A nanobody on an inorganic pyrophosphatase: reading the interface one step at a time

Our target is an inorganic pyrophosphatase from Frankiaceae, an enzyme that splits pyrophosphate into two phosphates. The chain shown may be only one domain of it.

Target sequence: MSDTFRARLFGNLDELTTTSRLVVDRPAGSRHPRVPQAVYPVDYGYLEGTVAADGAGVDVFRGSAVGAGVVGFFVTANPGKRDVEVKVLIDCTADEIERVRRLLDDLLGIGGLLVRRNLETATGSDGPTAGEKLGAQTWQQRGR

The binder is a nanobody of 112 residues, numbered sequentially along the chain, as is the target.

Starting design: EVQLVESGGGLVQAGGSLRLSCVASGITLENNLIAWYRQPPGNERDWVATILRSKTYYADSVKGRFTVSRDNAKNTLYLQMNSLEPEDTATYYCWDFNYNIWGQGTLVTVSS

Co-folded model of the target and the binder:
Amino acid sequence: MSDTFRARLFGNLDELTTTSRLVVDRPAGSRHPRVPQAVYPVDYGYLEGTVAADGAGVDVFRGSAVGAGVVGFFVTANPGKRDVEVKVLIDCTADEIERVRRLLDDLLGIGGLLVRRNLETATGSDGPTAGEKLGAQTWQQRGR
Amino acid sequence: EVQLVESGGGLVQAGGSLRLSCVASGITLENNLIAWYRQPPGNERDWVATILRSKTYYADSVKGRFTVSRDNAKNTLYLQMNSLEPEDTATYYCWDFNYNIWGQGTLVTVSS
Repeated sequence: MSDTFRARLFGNLDELTTTSRLVVDRPAGSRHPRVPQAVYPVDYGYLEGTVAADGAGVDVFRGSAVGAGVVGFFVTANPGKRDVEVKVLIDCTADEIERVRRLLDDLLGIGGLLVRRNLETATGSDGPTAGEKLGAQTWQQRGR
Repeated sequence: EVQLVESGGGLVQAGGSLRLSCVASGITLENNLIAWYRQPPGNERDWVATILRSKTYYADSVKGRFTVSRDNAKNTLYLQMNSLEPEDTATYYCWDFNYNIWGQGTLVTVSS
């Protein structure tokens, strides 16, 4: 898959997220209503005015890295609900993404495929430097 | 069709033991998140225990006394209940998270 095609997808997600209000209905630290051991590691909610597979808005996890914007998404499938869902990751650090993965897989048994916006650097001795910028997206609408 | 059927409820004296079963048909339980709930008379359903793959989780009120397990060959979920107390009196339900379906329930009565 070309980098241009992938970059187009994330650009479209940027537009969708910056033109839609985020409604948080499961704040960080809250428990899943029917699986009490499953605690949300970041804010979870949806983009108002958008339509996902279940007829509700597109799901979003919002982390603590204010201004980072869209950093990836999970794709999940549930044969019982007969749906495939995309769960967009906004303002999430790498640690928060991993905590969301553990929520979905280890605690809820949903599973999924993680697609990161910023592909890992191939072999190098250097890890990401403190000065590296992510492709920042700014929330232009009233967000919560 | 997809069904969950609980069995094994009955009358037991305090301090006793009982094993509940939940047999699934139309779905395979092996990789699903499955839980036991209970509804005491006149009250809301309360979470009791959850199993996902090899991991189990318990409500504080039953921890150490109840054990959830699954027999994949029989597509059956079990709840082993030991050291039963009158407060454990309830209708017990199994619930599949993935399909969001409940069984009909099985009544457990613990007498003092």

Every structure and every outcome here is computed; nobody has measured binding, so read each effect as a prediction.

Now the site. On the target, one loop runs through H32, R34, V35, P36 and Q37. Beside it lie N78, P79, G80 and K81, and then a helix end with D105, D106, L107 and L108, leading into G109 and I110. So we have greasy patches, with positive charge at R34 and K81 and negative charge at D105 and D106.

In the starting model, the binder's CDR1 residue L33 sits on V35 and L108. In CDR2, T50 and Y57 lie against Q37, L52 covers L107 and G109, and R53 forms a salt bridge with D105 and hydrogen-bonds to its backbone. In CDR3, W95 rests on R34 and V35, F97 reaches H32, V35, L108 and I110, Y99 covers P79 and G80, and N100 hydrogen-bonds to R34. From the framework, Y37 hydrogen-bonds to the backbone of R34 and W47 touches P36.

This design is our first baseline. A variant replaces the baseline only if it scores above it; otherwise the next step returns to the same baseline.

Step one is N98L/Y99S, two neighbors in CDR3. It scores about level with the baseline. N98 makes only glancing contact with the target, whereas L98 lies on P79 and pairs backbone to backbone with G80. Y99 covers P79 and G80, and the small S99 hardly reaches G80. Perhaps the gain at one position offsets the loss at the other.

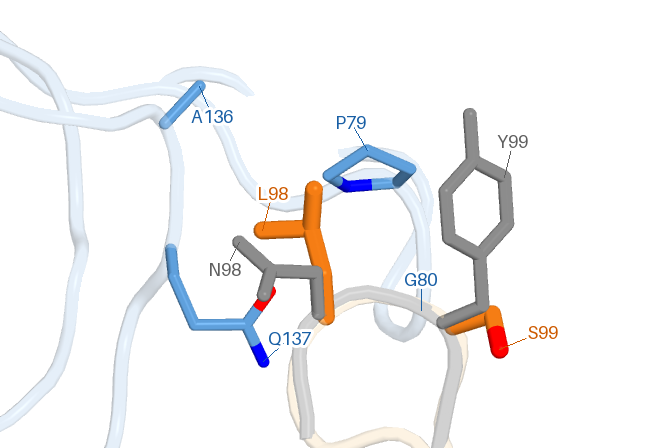
N98L and Y99S near target residues P79 and G80, with the old side chains gray, the new ones orange, the target blue, and the old binder laid onto the new pose. The close-ups each come from a single predicted structure, whose polar contacts are dashed; some don't hold up in repeat predictions, and the text doesn't count them.

Step two is W95I/F97Y, also in CDR3. It scores far below the baseline, and the model no longer places the binder with confidence. W95 had covered R34 and V35, and F97 a greasy pocket edge including L108 and I110. Isoleucine lacks tryptophan's broad aromatic face and tyrosine adds a polar group, so either mutation may hurt; the pair doesn't say which.

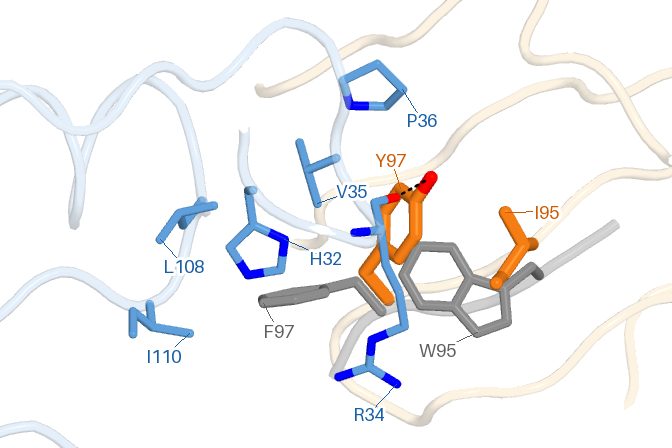
W95I and F97Y beside target residues R34, V35, L108 and I110.

Step three is L33T/Y57S, one mutation in CDR1 and one in CDR2. Predicted binding is far weaker, again without a trustworthy pose. L33 sits on V35 and L108, and Y57 on Q37. Both replacements are smaller and polar, which probably suits the greasy V35 and L108 poorly.

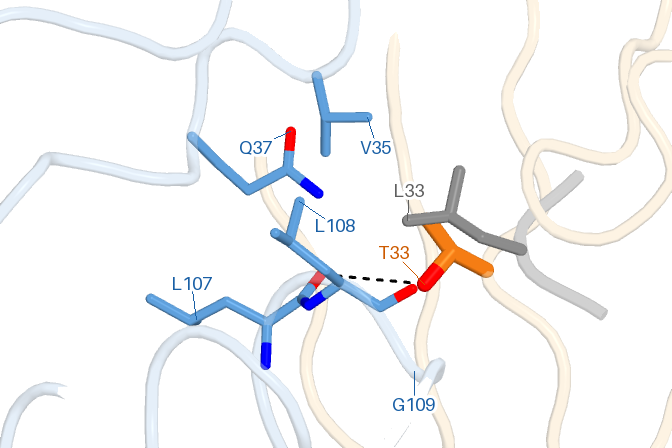
L33T beside target residues V35, L107 and L108.

Step four is R53N/Y99N, in CDR2 and CDR3. The variant lands far below the baseline, and its placement is uncertain. R53 holds D105 through a salt bridge; asparagine has no charge to offer in return, a likely part of the loss. Y99 gives up its aromatic ring over P79 and G80 at the same time, so the blame stays shared.

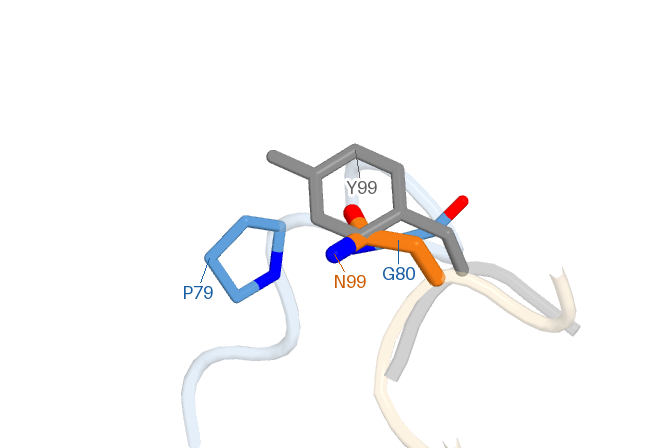
Y99N beside target residues P79 and G80.

Step five is T50Y/L52Y, both in CDR2. It scores far below, and the pose dissolves. T50 is a small neighbor for Q37, and L52 a greasy one for L107 and G109. Two much larger side chains arrive together, and a plausible reading is that they don't fit the space.

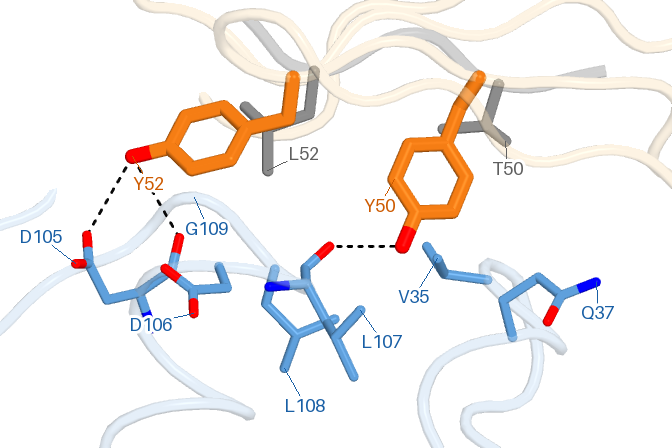
T50Y and L52Y beside target residues Q37, L107, L108 and G109.

Step six is F97Y/N98P, back in CDR3. This one scores below the baseline, a plain loss rather than a collapse. Y97 still lies against H32, L108 and I110 but drops V35, while P98, like N98, only grazes the target. The added polar group on Y97 may be unwelcome among greasy neighbors, though P98 could share the cost.

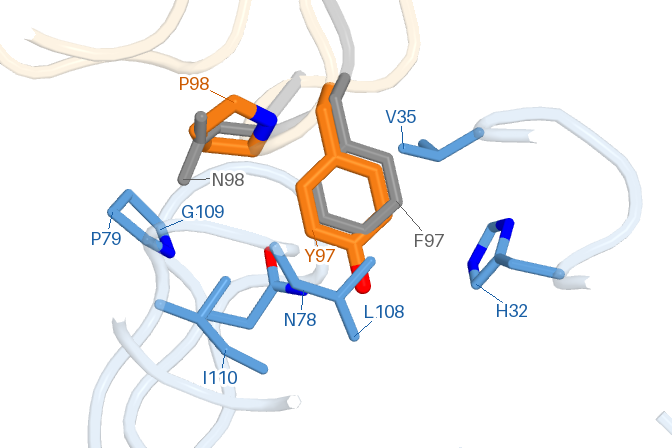
F97Y and N98P beside target residues H32, V35, L108 and I110.

Step seven is N98L/N100D. It scores above the baseline, and predicted binding is stronger. L98 now rests on N78 and P79, where N98 had little hold. At position 100, a hydrogen bond to R34 becomes a salt bridge, since aspartate brings a negative charge to the arginine. Both changes look sensible, but they come as a pair. This variant is the new baseline, carrying L98 and D100.

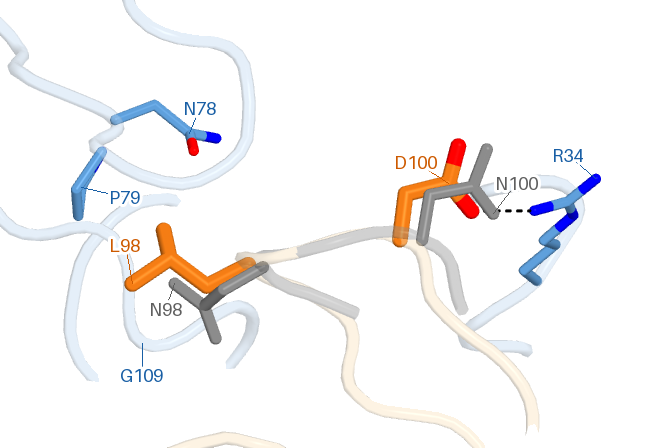
N98L and N100D beside target residues R34, N78 and P79.

Step eight is L33I/R53K. Predicted binding is far weaker, with no dependable pose. That is striking, because both swaps are conservative: I33 is still greasy, as L33 was against V35 and L108, and K53 keeps the positive charge that R53 offers D105. The contacts don't explain the size of the drop.

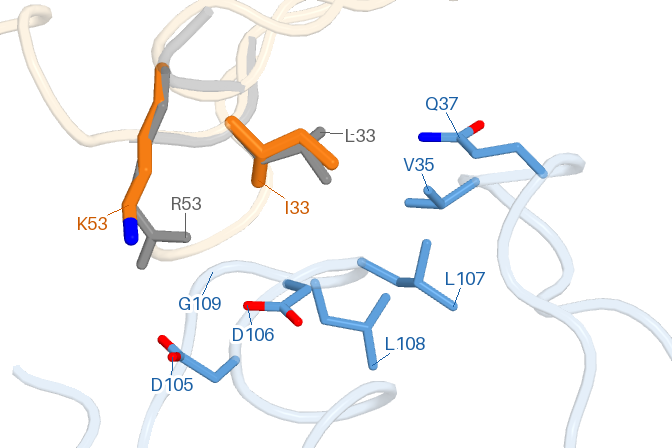
L33I and R53K beside target residues V35, D105 and L108, with the variant laid onto the earlier design's pose.

Step nine is F97I/L98F. It falls far below the baseline, and the binder's position is no longer clear. F97 had spanned H32, V35, L108 and I110, and L98 had rested on N78 and P79. Both positions stay greasy, so the trouble is more likely size and shape than polarity.

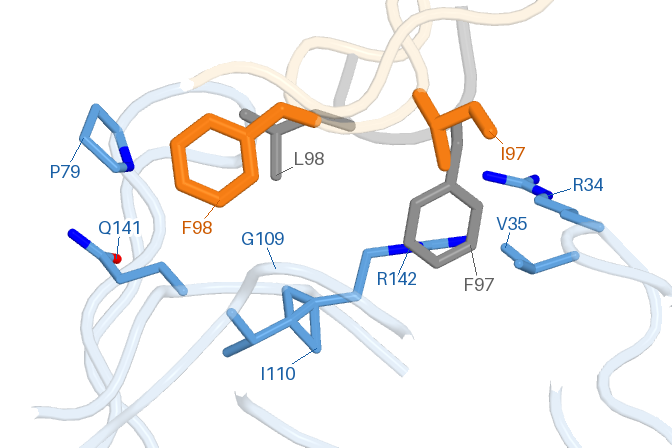
F97I and L98F beside target residues V35, P79 and I110.

Step ten is L98T/D100F. The score is far lower, and the model can't settle the complex. T98 is smaller and more polar than the leucine on N78 and P79, and F100 has no charge with which to answer R34. Losing that salt bridge is a reasonable suspect, not a proven one.

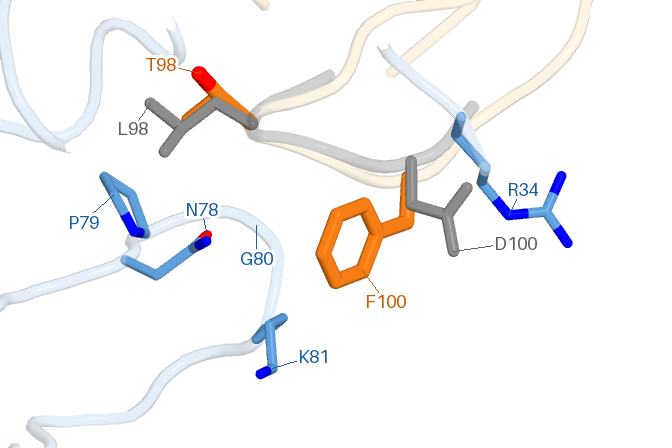
L98T and D100F beside target residues R34, N78 and P79.

Step eleven is L52R/Y99T, in CDR2 and CDR3. This scores far below, and no reliable pose remains. L52 covers L107 and G109, and a charged arginine is probably a poor partner for that leucine, even with acidic residues nearby. Y99 also loses its ring over P79 and G80.

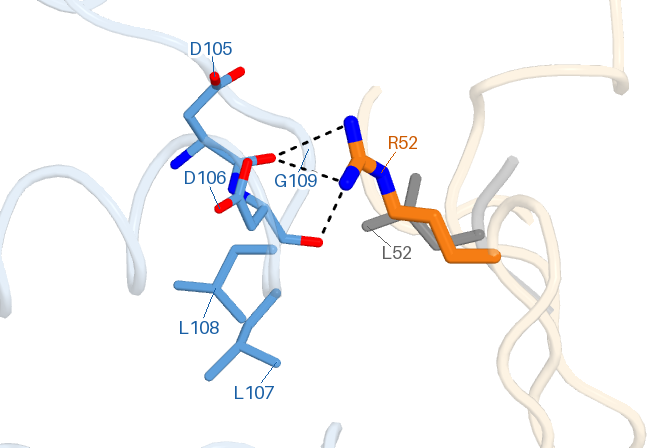
L52R beside target residues D105, D106, L107 and G109.

Step twelve is F97L/L98M. It scores above the baseline. M98 keeps the contacts with N78 and P79. L97, though, touches only I110, where F97 also reached H32, V35 and L108. Fewer contacts and a better score don't add up neatly, so the contacts leave this gain unexplained. The variant becomes the baseline, now with L97, M98 and D100.

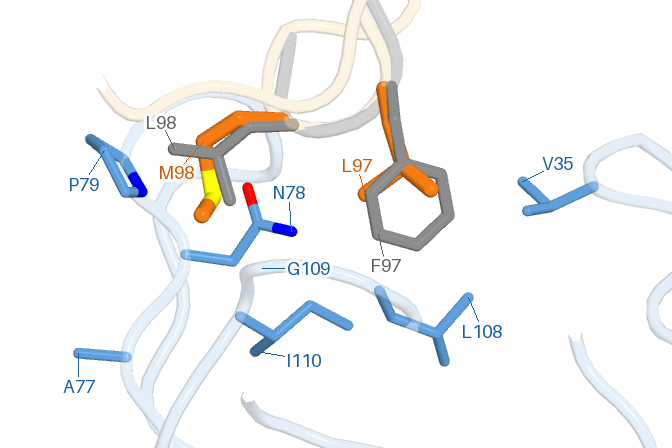
F97L and L98M beside target residues N78, P79, L108 and I110.

Step thirteen is L97I/M98N. Predicted binding is far weaker, this time with a pose we can inspect. I97 shifts from I110 to L108. N98 gives up the side-chain packing on N78 and P79, leaving a hydrogen bond from its own backbone to N78. Asparagine is polar, so the lost greasy contact with P79 may matter.

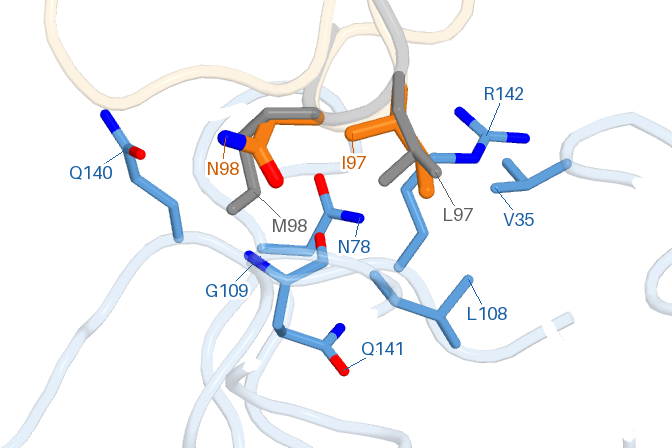
L97I and M98N beside target residues N78, L108 and G109.

Step fourteen is L29I/N32H/I34T, all in CDR1. It scores above the baseline. Yet none of the three residues steadily touches the target, before or after, and the one listed change is a loss: T50 no longer rests on Q37. The contacts don't account for the gain, and an effect within the binder itself is only a possibility. All three mutations are carried into the new baseline.

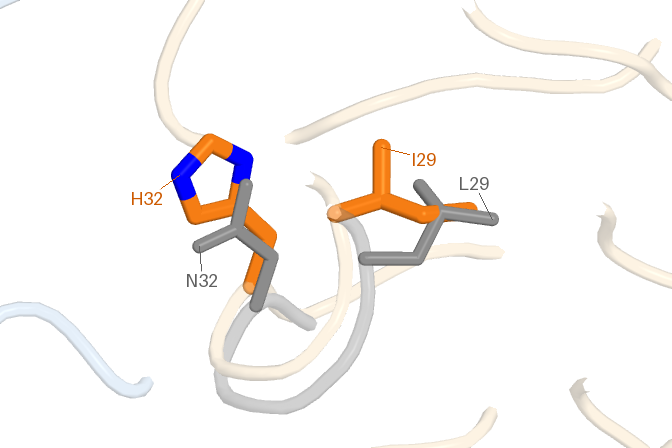
L29I and N32H in CDR1, with no target residue close enough to be drawn.

Step fifteen is L52Q/D100R. It scores far below the baseline. L52 now covers L107, L108 and G109, while Q52 merely grazes that area. R100 swaps the salt bridge with R34 for a position against K81, positive beside positive. T50 regains Q37, but R53 loses its hydrogen bond to the D105 backbone. The reversed charge at position 100 is a likely contributor.

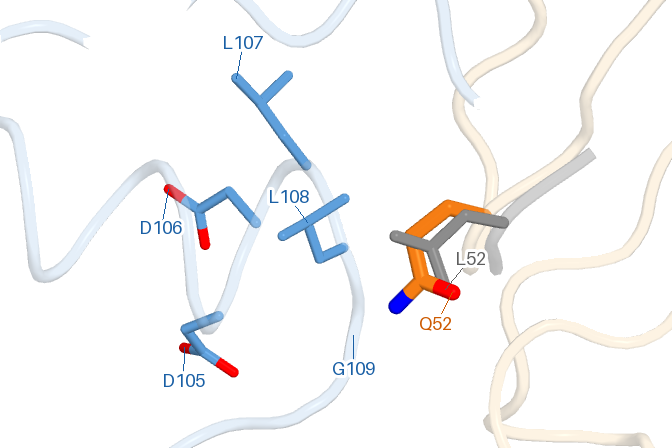
L52Q beside target residues D105, D106, L107 and L108.

Step sixteen is L52G/Y99E. The variant scores far lower, and its pose can't be trusted. Glycine has no side chain to cover L107 and L108, and glutamate replaces the aromatic ring on P79 and G80 with a charge. Either loss could weaken predicted binding.

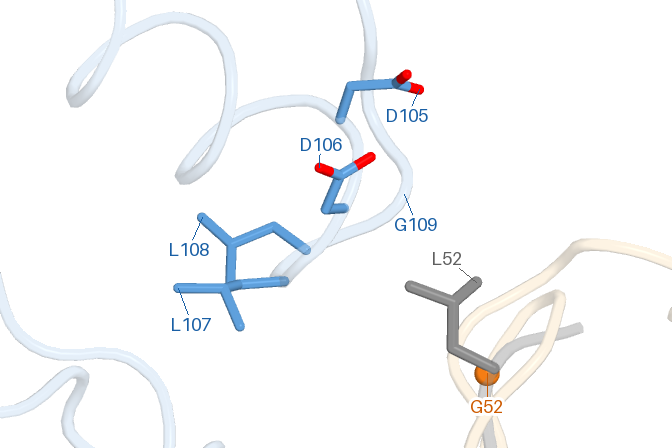
L52G beside target residues L107, L108 and G109, with the variant laid onto the earlier design's pose.

Step seventeen is L52F/L97T/D100A. Again it is far below, with no firm placement. F52 is greasy but bulkier than leucine, T97 is more polar beside I110, and A100 can't pair with R34's charge. With three mutations at once, the lost charge is only one candidate.

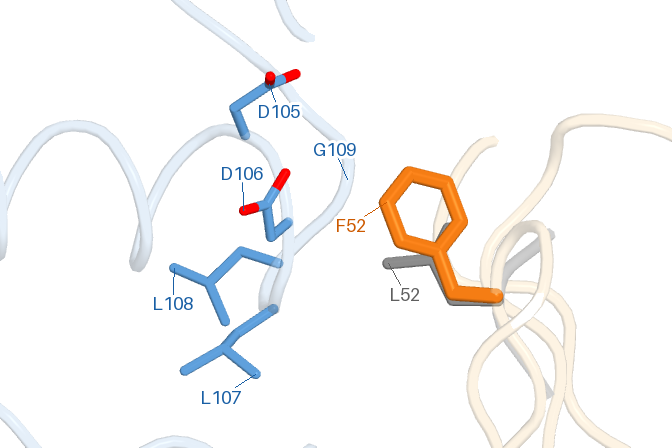
L52F beside target residues L107, L108 and G109.

Step eighteen is I29L/T34M/M98F. Predicted binding is far weaker. Positions 29 and 34 still don't touch the target. F98 keeps N78 but trades P79 for I110, while L97 moves from I110 to L108 and T50 returns to Q37. The stiffer, bulkier ring at position 98 may disturb its neighbors, though the CDR1 changes could contribute.

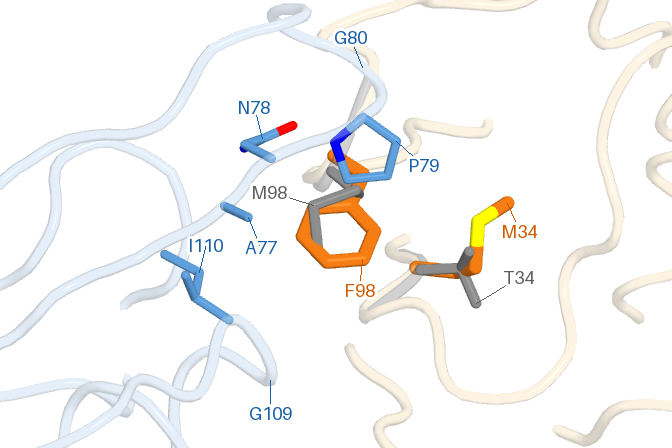
T34M and M98F, with target residues N78, P79 and I110 among those drawn.

The best design is therefore the one from step fourteen. It differs from the start by L29I, N32H, I34T, F97L, N98M and N100D, and it scores far above it, with a confidently predicted interface.

Final design: EVQLVESGGGLVQAGGSLRLSCVASGITIENHLTAWYRQPPGNERDWVATILRSKTYYADSVKGRFTVSRDNAKNTLYLQMNSLEPEDTATYYCWDLMYDIWGQGTLVTVSS

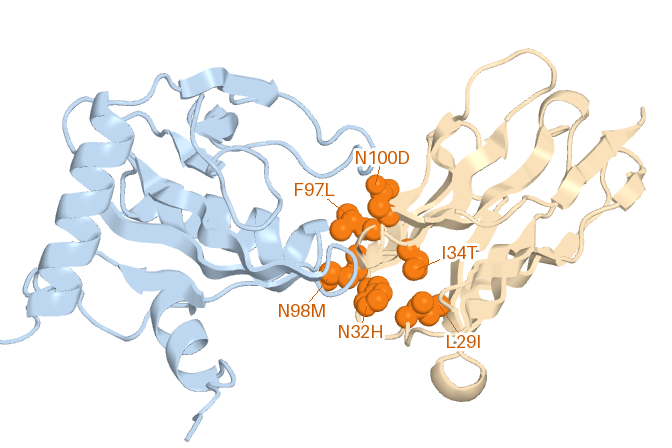
The whole final complex, target pale blue and binder pale orange, with the side chains that differ from the start as orange spheres.

So what does this target want from a binder? The predictions favor leucine at 33, against V35 and L108, and leucine at 52, against L107, L108 and G109. Every replacement tried at either position sits in a far weaker variant, always with company. At 53 they favor arginine facing D105; even lysine appears only in a failing pair. At 100 they favor a negative charge facing R34, and phenylalanine, alanine and arginine all appear in losing combinations.

Position 98 does best with a flexible, greasy side chain, leucine or methionine, on N78 and P79; polar, proline and phenylalanine versions never come out ahead. At 97, leucine beside I110 does best, while tyrosine, isoleucine and threonine turn up only in losers. Keeping aromatic Y99 over P79 and G80 looks prudent, although serine there, paired with N98L, held level. W95 and Y57 were each changed only once, in failing pairs, so keeping them is the cautious choice.

What to avoid, then, is polarity or excess bulk against the leucines, and positive charge near R34 and K81. And remember the CDR1 trio: residues that never touch the target can still shift the prediction, for reasons the contacts don't show.